# Designing a minibinder against maleylacetoacetate isomerase

The target is maleylacetoacetate isomerase from a Gammaproteobacteria bacterium, or possibly one domain of that enzyme.

Target sequence: MEIHVAQLSAASYRVRIALQLKQVSYRSVVLSLTRAGGEQLAPEYRSLNPQGLVPTLVDDDFLLTQSLAMVEYLDERYPNPPLLPAAPRPRARARQFAQLIVSDIQSLTGLRVLGYLRAELHLQPAARSLWLRHWLLEGLDALEIWLTAERAGGYCVGDSVTLADVCLIPLLYSVRRFGLSIEDFPRLCEVEATCLALPPFQLAHPDNLTEDRE

The site is mostly helical. It runs from target Leu111 to Arg133 and also takes in Arg176 to Phe178, with Thr34, Gly179 and Leu180 in loops.

The starting binder, 68 residues long: SKMTKKEKINAMIDVIMDINQDPDKDDEEIEEVAKSYLKGDLLDIMREVFKKGFKTAEERLEFIKERV

The two are predicted to dock like this:
């Protein structure tokens, strides 16, 4: 199993968490998203990932993009431990959390959006920071409200790690990297503390990312 | 005319947000970003933040709160 990632990519962190939870051996190919205009945009990488995004998963002759599709693929291929509840309602809730994070928060706050705002729209740094603060905090507030309604025992859904937690922890890492605190979101803090106490989340952490070469 | 404590903290967070949009910045570039947002005592506090290299955003924020 091989993954093409970047150290600070939240989407890359999701896939590493899933691989660690499933105890799957993998090799990381690490790209710089800034050096030489972004290695993800080079023709060599675009032959692998036409979107010019990270991560890309390579499983023998099978090539897959989109981190949510990758996590669900890994969950089906390596069903234990499961990352989705069996019952329809908590299963839908896990997907709801994941979609909120991926589609409504991090789609607006990623490097490719910030880079376009800077380079093509000439948005000044203060305005880009206002953009980040707005969408990150609006998203965190919505997540906190849903977590409060769920009454979860330390995870987003139920009593175990799901797709929701796999997406949440990388988001919170990005929030902290941008300099924002989550202290105003006590339920998010509780889930974060619970998940980061688990070895798979620690081992997948961006600070532990090592480049493997064959 | 004078900045509130909240405004001071937010200005320092804005420096961090700007720098972390490009992880390849060197120390001179980081200093120039800090100077574009901060002056005087706030700039000196930010320089201490960079020198300490806090492991978590919470530790960094507490350091800032205690000094502004």
């Amino acid at each position: 199993m091989e993954i093409h990632v970047a150290q600070l990519s939240a989407a890359s962190y999701r896939v590493r968490i899933a691989l660690q939870l499933k105890q799957v051996s993998y090799r990381s190919v690490v790209l710089s998203l800034t050096r030489a205009g972004g290695e993800q945009l080079a023709p060599e990488y675009r032959s692998l990932n036409p979107q010019g995004l990270v991560p890309t998963l390579v499983d023998d002759d099978f090539l897959l993009t989109q981190s949510l599709a990758m996590v669900e693929y890994l969950d089906e291929r390596y069903p234990n431990p499961p990352l989705l509840p069996a019952a329809p309602r908590p299963r839908a809730r896990a997907r709801q959390f994941a979609q909120l994070i991926v589609s409504d928060i991090q789609s607006l706050t990623g490097l490719r959006v910030l880079g376009y705002l800077r380079a093509e729209l000439h948005l000044q740094p203060a305005a880009r920071s206002l953009w980040l603060r707005h969408w990150l905090l609006e998203g965190l507030d919505a997540l906190e409200i849903w977590l409060t309604a769920e009454r979860a025992g330390g995870y987003c859904v139920g009593d175990s790690v799901t797709l929701a937690d796999v997406c949440l922890i990388p988001l919170l890492y990005s929030v902290r990297r941008f300099g924002l605190s989550i202290e105003d979101f006590p339920r998010l803090c509780e889930v974060e503390a619970t998940c980061l106490a688990l070895p798979p989340f620690q081992l997948a952490h961006p600070d532990n990312l090592t480049e493997d070469r064959e | 005319s004078k900045m509130t404590k909240k405004e001071k903290i937010n200005a320092m967070i804005d420096v961090i947000m700007d720098i972390n949009q490009d992880p390849d910045k060197d120390d001179e570039e980081i200093e120039e970003v800090a100077k574009s947002y901060l002056k005087g005592d706030l700039l000196d506090i930010m320089r201490e933040v960079f020198k300490k290299g806090f492991k978590t955003a919470e530790e960094r924020l507490e350091f800032i709160k205690e000094r502004v």

All structures and binding effects here are model predictions, not experimental findings. Each mutant is made from, and compared with, the working design, meaning the best so far. Mutations are always in the binder, and target residues are marked as such.

## The middle of binder helix 1

What does D14E+M17W do in helix 1?

Prediction: It is expected to hurt. The mutations lengthen an acid and swap a flexible methionine for a bulky ring. Neither the starting binder nor this mutant can be placed reliably on the target, so contacts cannot explain the loss.

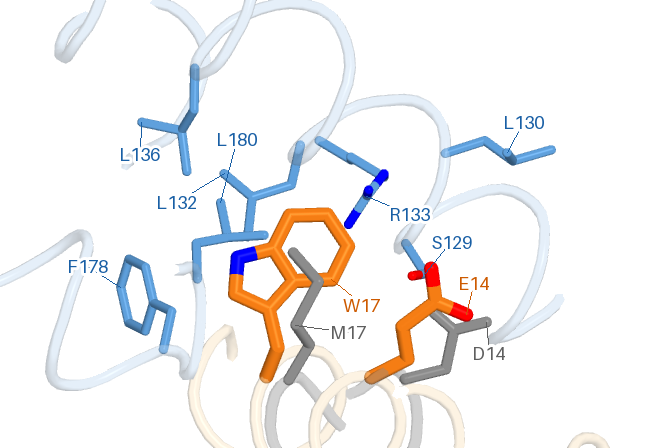
D14E+M17W near target Ser129, Leu132 and Arg133, with old side chains gray, new ones orange and target residues blue. Here and below, any dashes link polar atoms that lie close in one sampled model; the text goes by what most predictions agree on, which may be fewer bonds.

How does Q21T+E58W, in helices 1 and 4, compare?

Prediction: It is inferior by the score. A shorter polar residue at 21 and an aromatic at 58 still leave the binding position uncertain, and the starting binder stays.

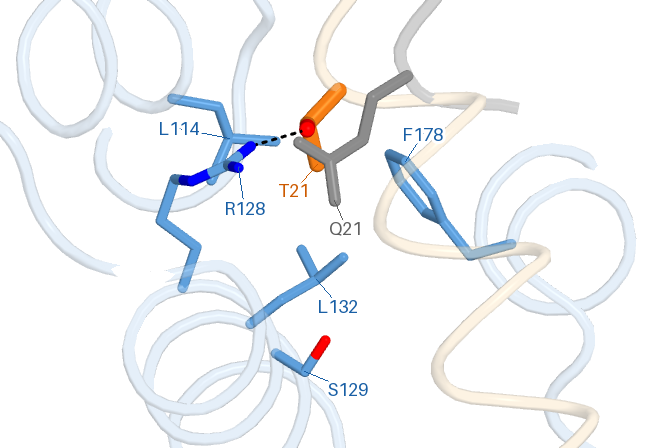
Q21T with target Leu114, Arg128, Ser129 and Phe178.

What happens with D14N+D18V, a turn apart in helix 1?

Prediction: A gain, and this becomes the working design. The binder now has a definite position. Val18 rests against target Pro125, with a backbone hydrogen bond to target Ser129, while Asn14 grazes target Ser129, Leu130 and Arg133. Shedding two charges may make this face easier to bury, though neither mutation is tested alone.

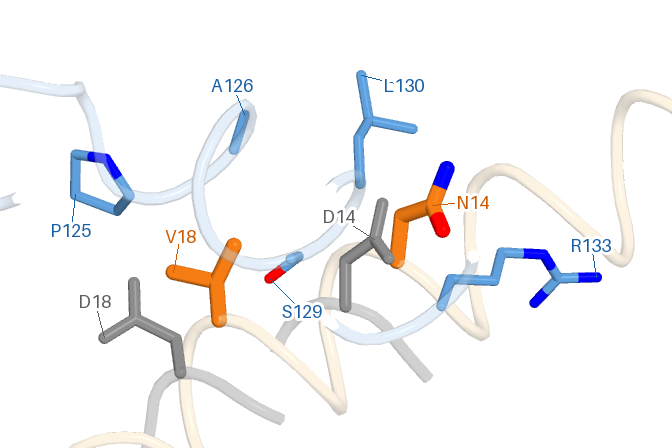
D14N+D18V beside target Pro125, Ser129 and Arg133.

## Binder helix 4 and the target around Gly179

Does A57S+R60L suit helix 4?

Prediction: A large loss. Ala57 lies against target Arg176 and Ser181, and Arg60 hydrogen-bonds to the backbone of target Gly179. Serine adds polarity and leucine cannot make that side-chain bond. Either could be why the model no longer settles on a binding position.

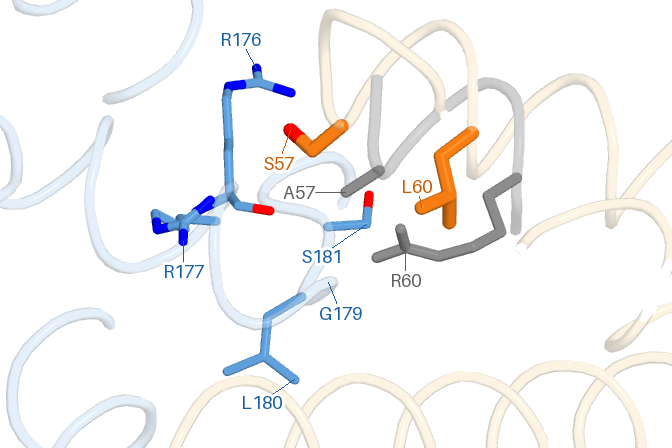
A57S+R60L near target Arg176, Gly179 and Ser181.

What about N20L+Q21A+K25M+R60Q, spanning helix 1, the next loop and helix 4?

Prediction: It is expected to hurt badly. Asn20 hydrogen-bonds to the backbone of target Arg177, and Gln21 to target Arg128, Ser129 and the Pro125 backbone. Leucine and alanine lack the polar groups for this. Arg60 is shortened too, while Lys25 has no lasting contact to lose. The mutant's placement is unreliable.

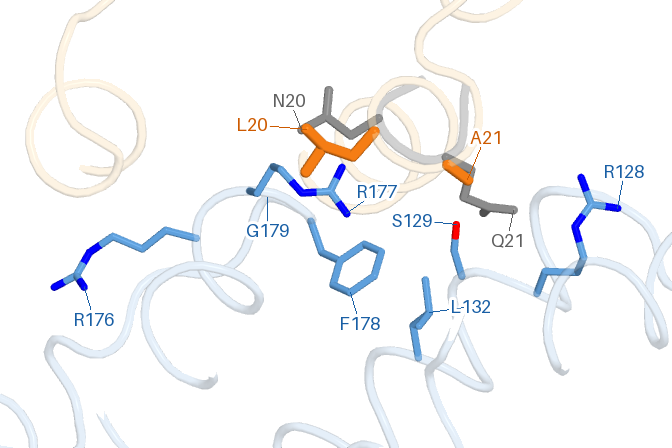
N20L+Q21A near target Arg128, Ser129 and Arg177, with the mutant overlaid on the earlier design's pose.

How does helix 4 take E58M+L61Y?

Prediction: The mutant is far inferior by the score. Glu58 forms a salt bridge with target Arg176 and hydrogen-bonds to target Ser181 and the Ile182 backbone, which methionine cannot reproduce. Leu61 only brushes the target, and tyrosine adds bulk there. No clear docking remains.

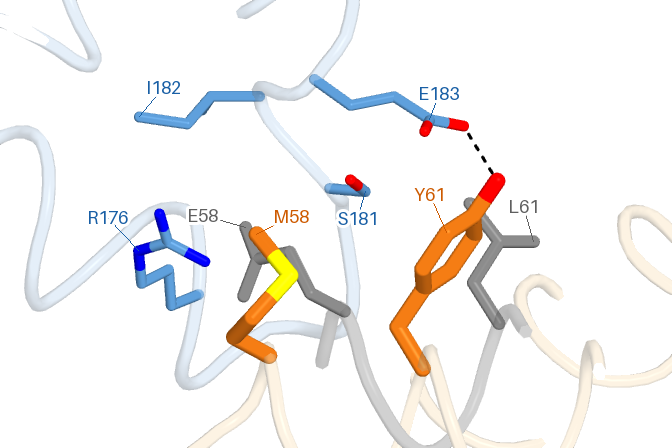
E58M+L61Y beside target Arg176, Ser181 and Glu183.

What follows from Y37E+E58Q, in helices 2 and 4?

Prediction: Another large loss, with the binding position unresolved. Glutamine keeps the shape of Glu58 but not the charge that pairs with target Arg176. Meanwhile an acid replaces the ring resting on target Ala126, so either change may be responsible.

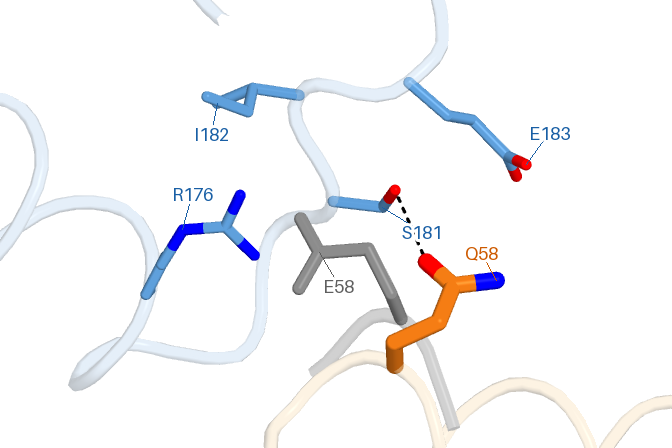
E58Q with target Arg176, Ser181 and Ile182.

Is I13S+R60H, in helices 1 and 4, an improvement?

Prediction: It is expected to hurt greatly, and the docking becomes doubtful. Ile13 lightly meets target Arg133, Gly179 and Leu180, and serine gives up that nonpolar surface. Histidine may also be too short to reach target Gly179 as Arg60 does.

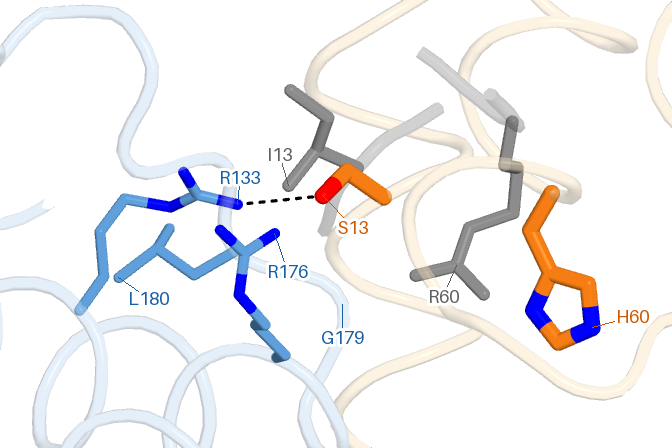
I13S+R60H near target Arg133, Gly179 and Leu180.

## Binder helix 1 and the target's Leu132–Phe178 patch

What comes of M17L+Q21N, both in helix 1?

Prediction: A large loss, despite the conservative chemistry. Met17 nestles among target Leu132, Arg133, Phe178 and Leu180, where branched leucine may fit less well. Asparagine may not reach the hydrogen-bond partners of Gln21. The model cannot place this mutant with confidence.

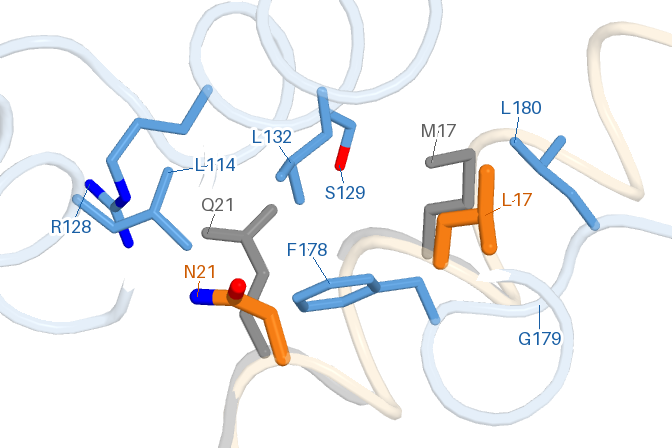
M17L+Q21N near target Ser129, Leu132 and Phe178, with the mutant overlaid on the earlier design's pose.

And Q21N+E58Q+R60H+L61M, across helices 1 and 4?

Prediction: By the score it is far inferior, again without a dependable position. It alters the hydrogen bonders Gln21 and Arg60 and neutralizes Glu58 all at once, so little can be learned about Leu61.

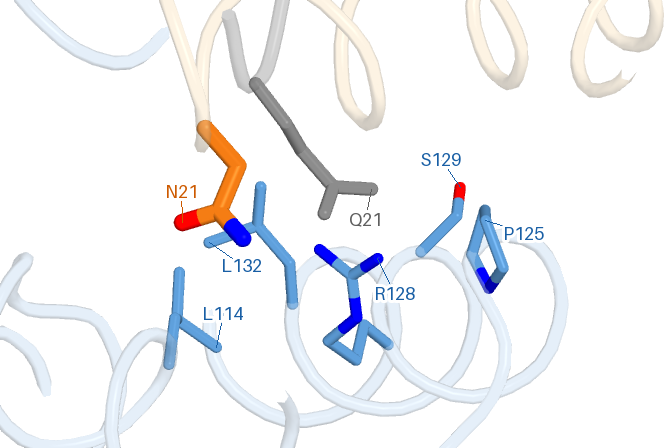
Q21N beside target Pro125, Arg128 and Ser129.

What does N20D+D24A do where helix 1 meets the loop?

Prediction: It is expected to hurt severely, leaving the placement uncertain. Asp24 only skims target Thr34, so suspicion falls on Asn20. Its amide can donate a hydrogen bond to the target Arg177 backbone, whereas charged aspartate cannot. That remains an inference.

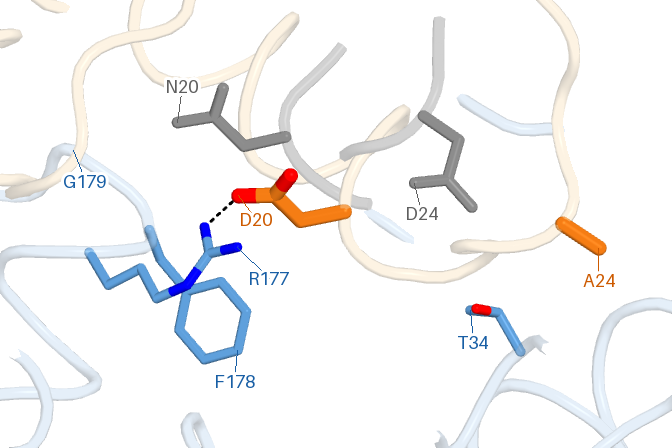
N20D+D24A near target Thr34, Arg177 and Phe178.

How does N10F+I13V fare, earlier in helix 1?

Prediction: It is superior by the score and becomes the working design. Asn10 hydrogen-bonds to target Arg133, whereas Phe10 lies against that arginine and target Leu130. Val13 keeps the light contacts of isoleucine and, unlike serine, stays hydrophobic. The credit cannot be divided.

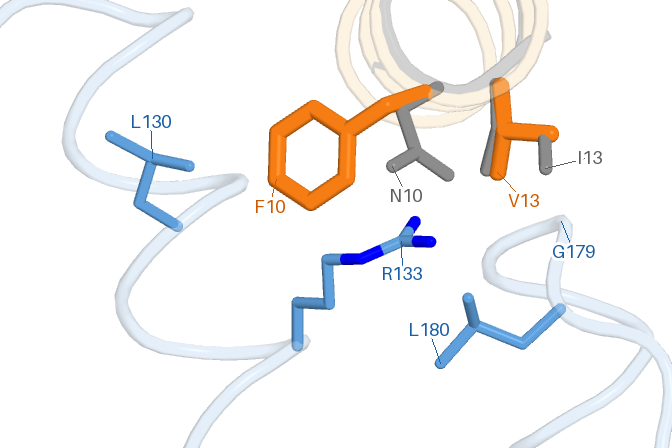
N10F+I13V with target Leu130, Arg133 and Leu180.

## Binder helix 2 and target Pro125

What is the effect of Y37L+R60M, in helices 2 and 4?

Prediction: A large loss. The tyrosine ring on target Ala126 gives way to a smaller side chain, and methionine cannot keep Arg60's bond to target Gly179. The model finds no convincing arrangement.

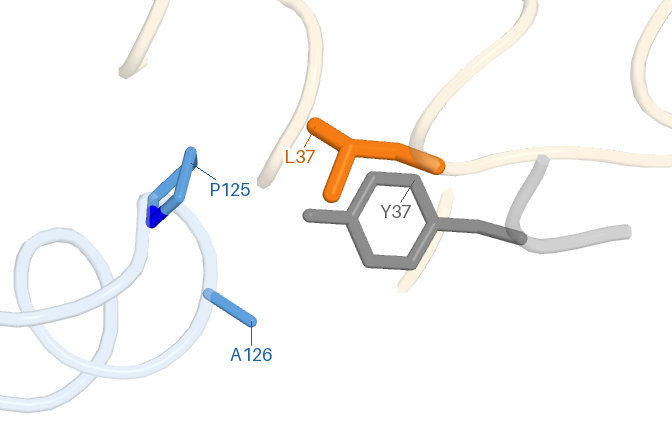
Y37L beside target Pro125 and Ala126.

What if two more mutations in helices 1 and 2 join that pair, giving M12Y+I30A+Y37L+R60M?

Prediction: This is expected to help, and all four are carried forward. The binder shifts. Leu37 covers target Pro125 and Ala126, while Met60 has no persistent contact. Val13 settles on target Gly179 and Asn14 on target Ser129. Phe10 leaves target Leu130 but gains a backbone hydrogen bond to target Arg133, and Val18 and Gln21 lose their bonds to target Ser129 and Pro125, respectively.

Only M12Y+I30A separates this mutant from the previous one, yet neither position steadily touches the target, before or after. They may act through the binder's own helix packing. Arg60 is evidently dispensable in this setting.

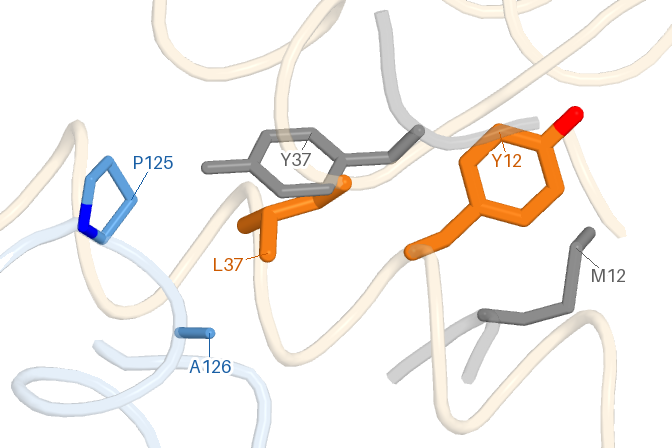
M12Y and Y37L, shown with target Pro125 and Ala126.

How does Q21N+L37A, in helices 1 and 2, perform?

Prediction: Far inferior by the score, with no trustworthy docking. Since the shift, Gln21 leans on target Leu114 and Leu132. Both mutations shorten side chains, and alanine probably leaves target Pro125 and Ala126 poorly covered.

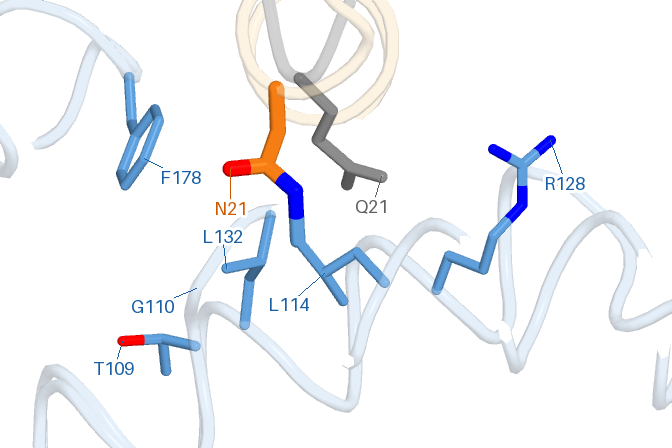
Q21N near target Leu114, Leu132 and Phe178.

## Binder position 21 and its helix

What does N14D+M17F+N20L+Q21A do to helix 1?

Prediction: It is expected to hurt heavily, and the binding position dissolves. It changes Asn14, which hydrogen-bonds to target Arg133, and removes the Asn20 amide at target Arg177. It also puts a rigid ring in Met17's place and trims Gln21. No single cause can be picked out.

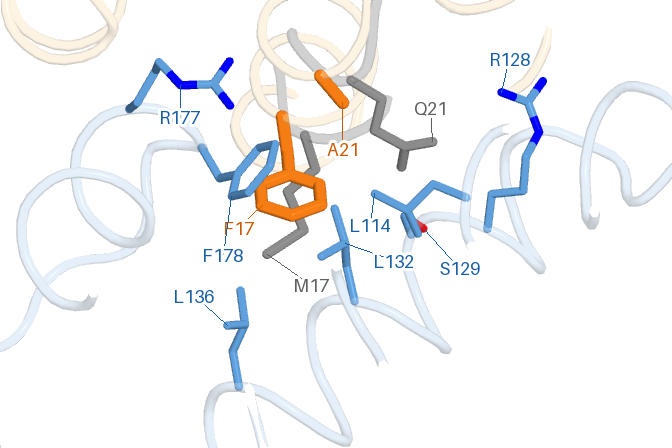
M17F and Q21A near target Leu114, Leu132 and Phe178, with the mutant overlaid on the earlier design's pose.

Where does F10N+Q21S, also in helix 1, lead?

Prediction: To a gain, and a new working design. The restored Asn10 keeps the backbone bond to target Arg133, so the ring is not required. Ser21 sits against target Phe178 instead of the two leucines. Val13 gains contact with target Leu180, Asp22 with target Arg118 and Pro23 with target Leu111, while Asp24 lets go of target Thr34. Serine may let the loop settle closer, although the earlier mutants with small residues at 21 show that size alone guarantees nothing.

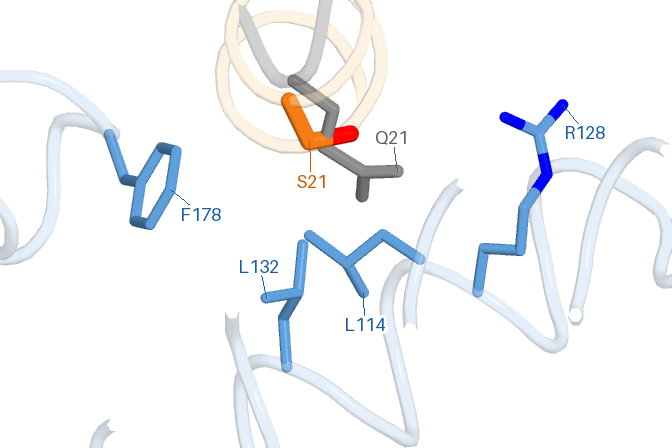
Q21S with target Leu114, Leu132 and Phe178.

What does I16L+S21F bring to the same helix?

Prediction: A loss, so the working design stands. Phe21 reaches beyond target Phe178 to Thr109, Gly110, Leu111 and Leu114. Glu29 gains a salt bridge to target Arg118, and Ser36 meets target Pro125. However, Asp22 stops resting on that arginine, and Leu16 loses isoleucine's light touch on target Arg177 and Gly179. The added contacts do not explain the outcome.

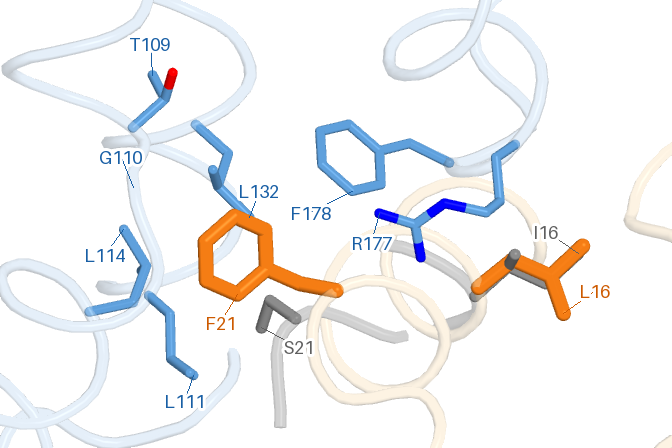
I16L+S21F near target Leu111, Leu114, Arg177 and Phe178.

## The whole interface

The best design is the F10N+Q21S mutant, which differs from the start by M12Y+I13V+D14N+D18V+Q21S+I30A+Y37L+R60M. It is far superior to the start by the score, and its interface is predicted with confidence.

Final sequence: SKMTKKEKINAYVNVIMVINSDPDKDDEEAEEVAKSLLKGDLLDIMREVFKKGFKTAEEMLEFIKERV

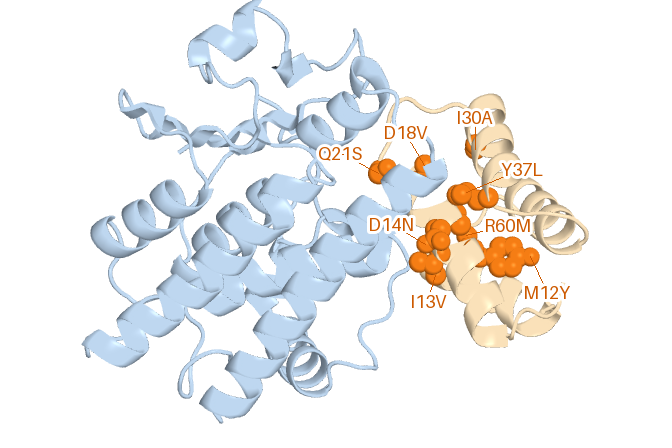
The final complex, with the target pale blue, the binder pale orange and side chains that differ from the start as orange spheres.

The predictions favor an interface carried by binder helix 1. Flexible Met17 sits at its center, against target Leu132, Phe178 and Leu180. Small hydrophobic residues flank it, Val13 at target Gly179 and Leu180, and Val18 at target Pro125. Neutral amides at 14 and 20 hydrogen-bond to target Arg133 and the Arg177 backbone, while position 10 bonds through its backbone.

Beyond that helix, they favor serine at 21 leading into a loop where Asp22 forms a salt bridge with target Arg118 and Pro23 meets target Thr34 and Leu111. Nonpolar Val33 and Leu37 cover target Pro125, and Leu61 rests on target Gly179. Tyr12 and Ala30 are best kept together, although they lie outside the interface.

The predictions argue against replacing Met17 or Asn20, putting acids at 14 and 18, serine at 13, asparagine or a large ring at 21, or alanine or glutamate at 37. Each was tested only alongside other mutations, so these are cautions about combinations rather than rules for single residues.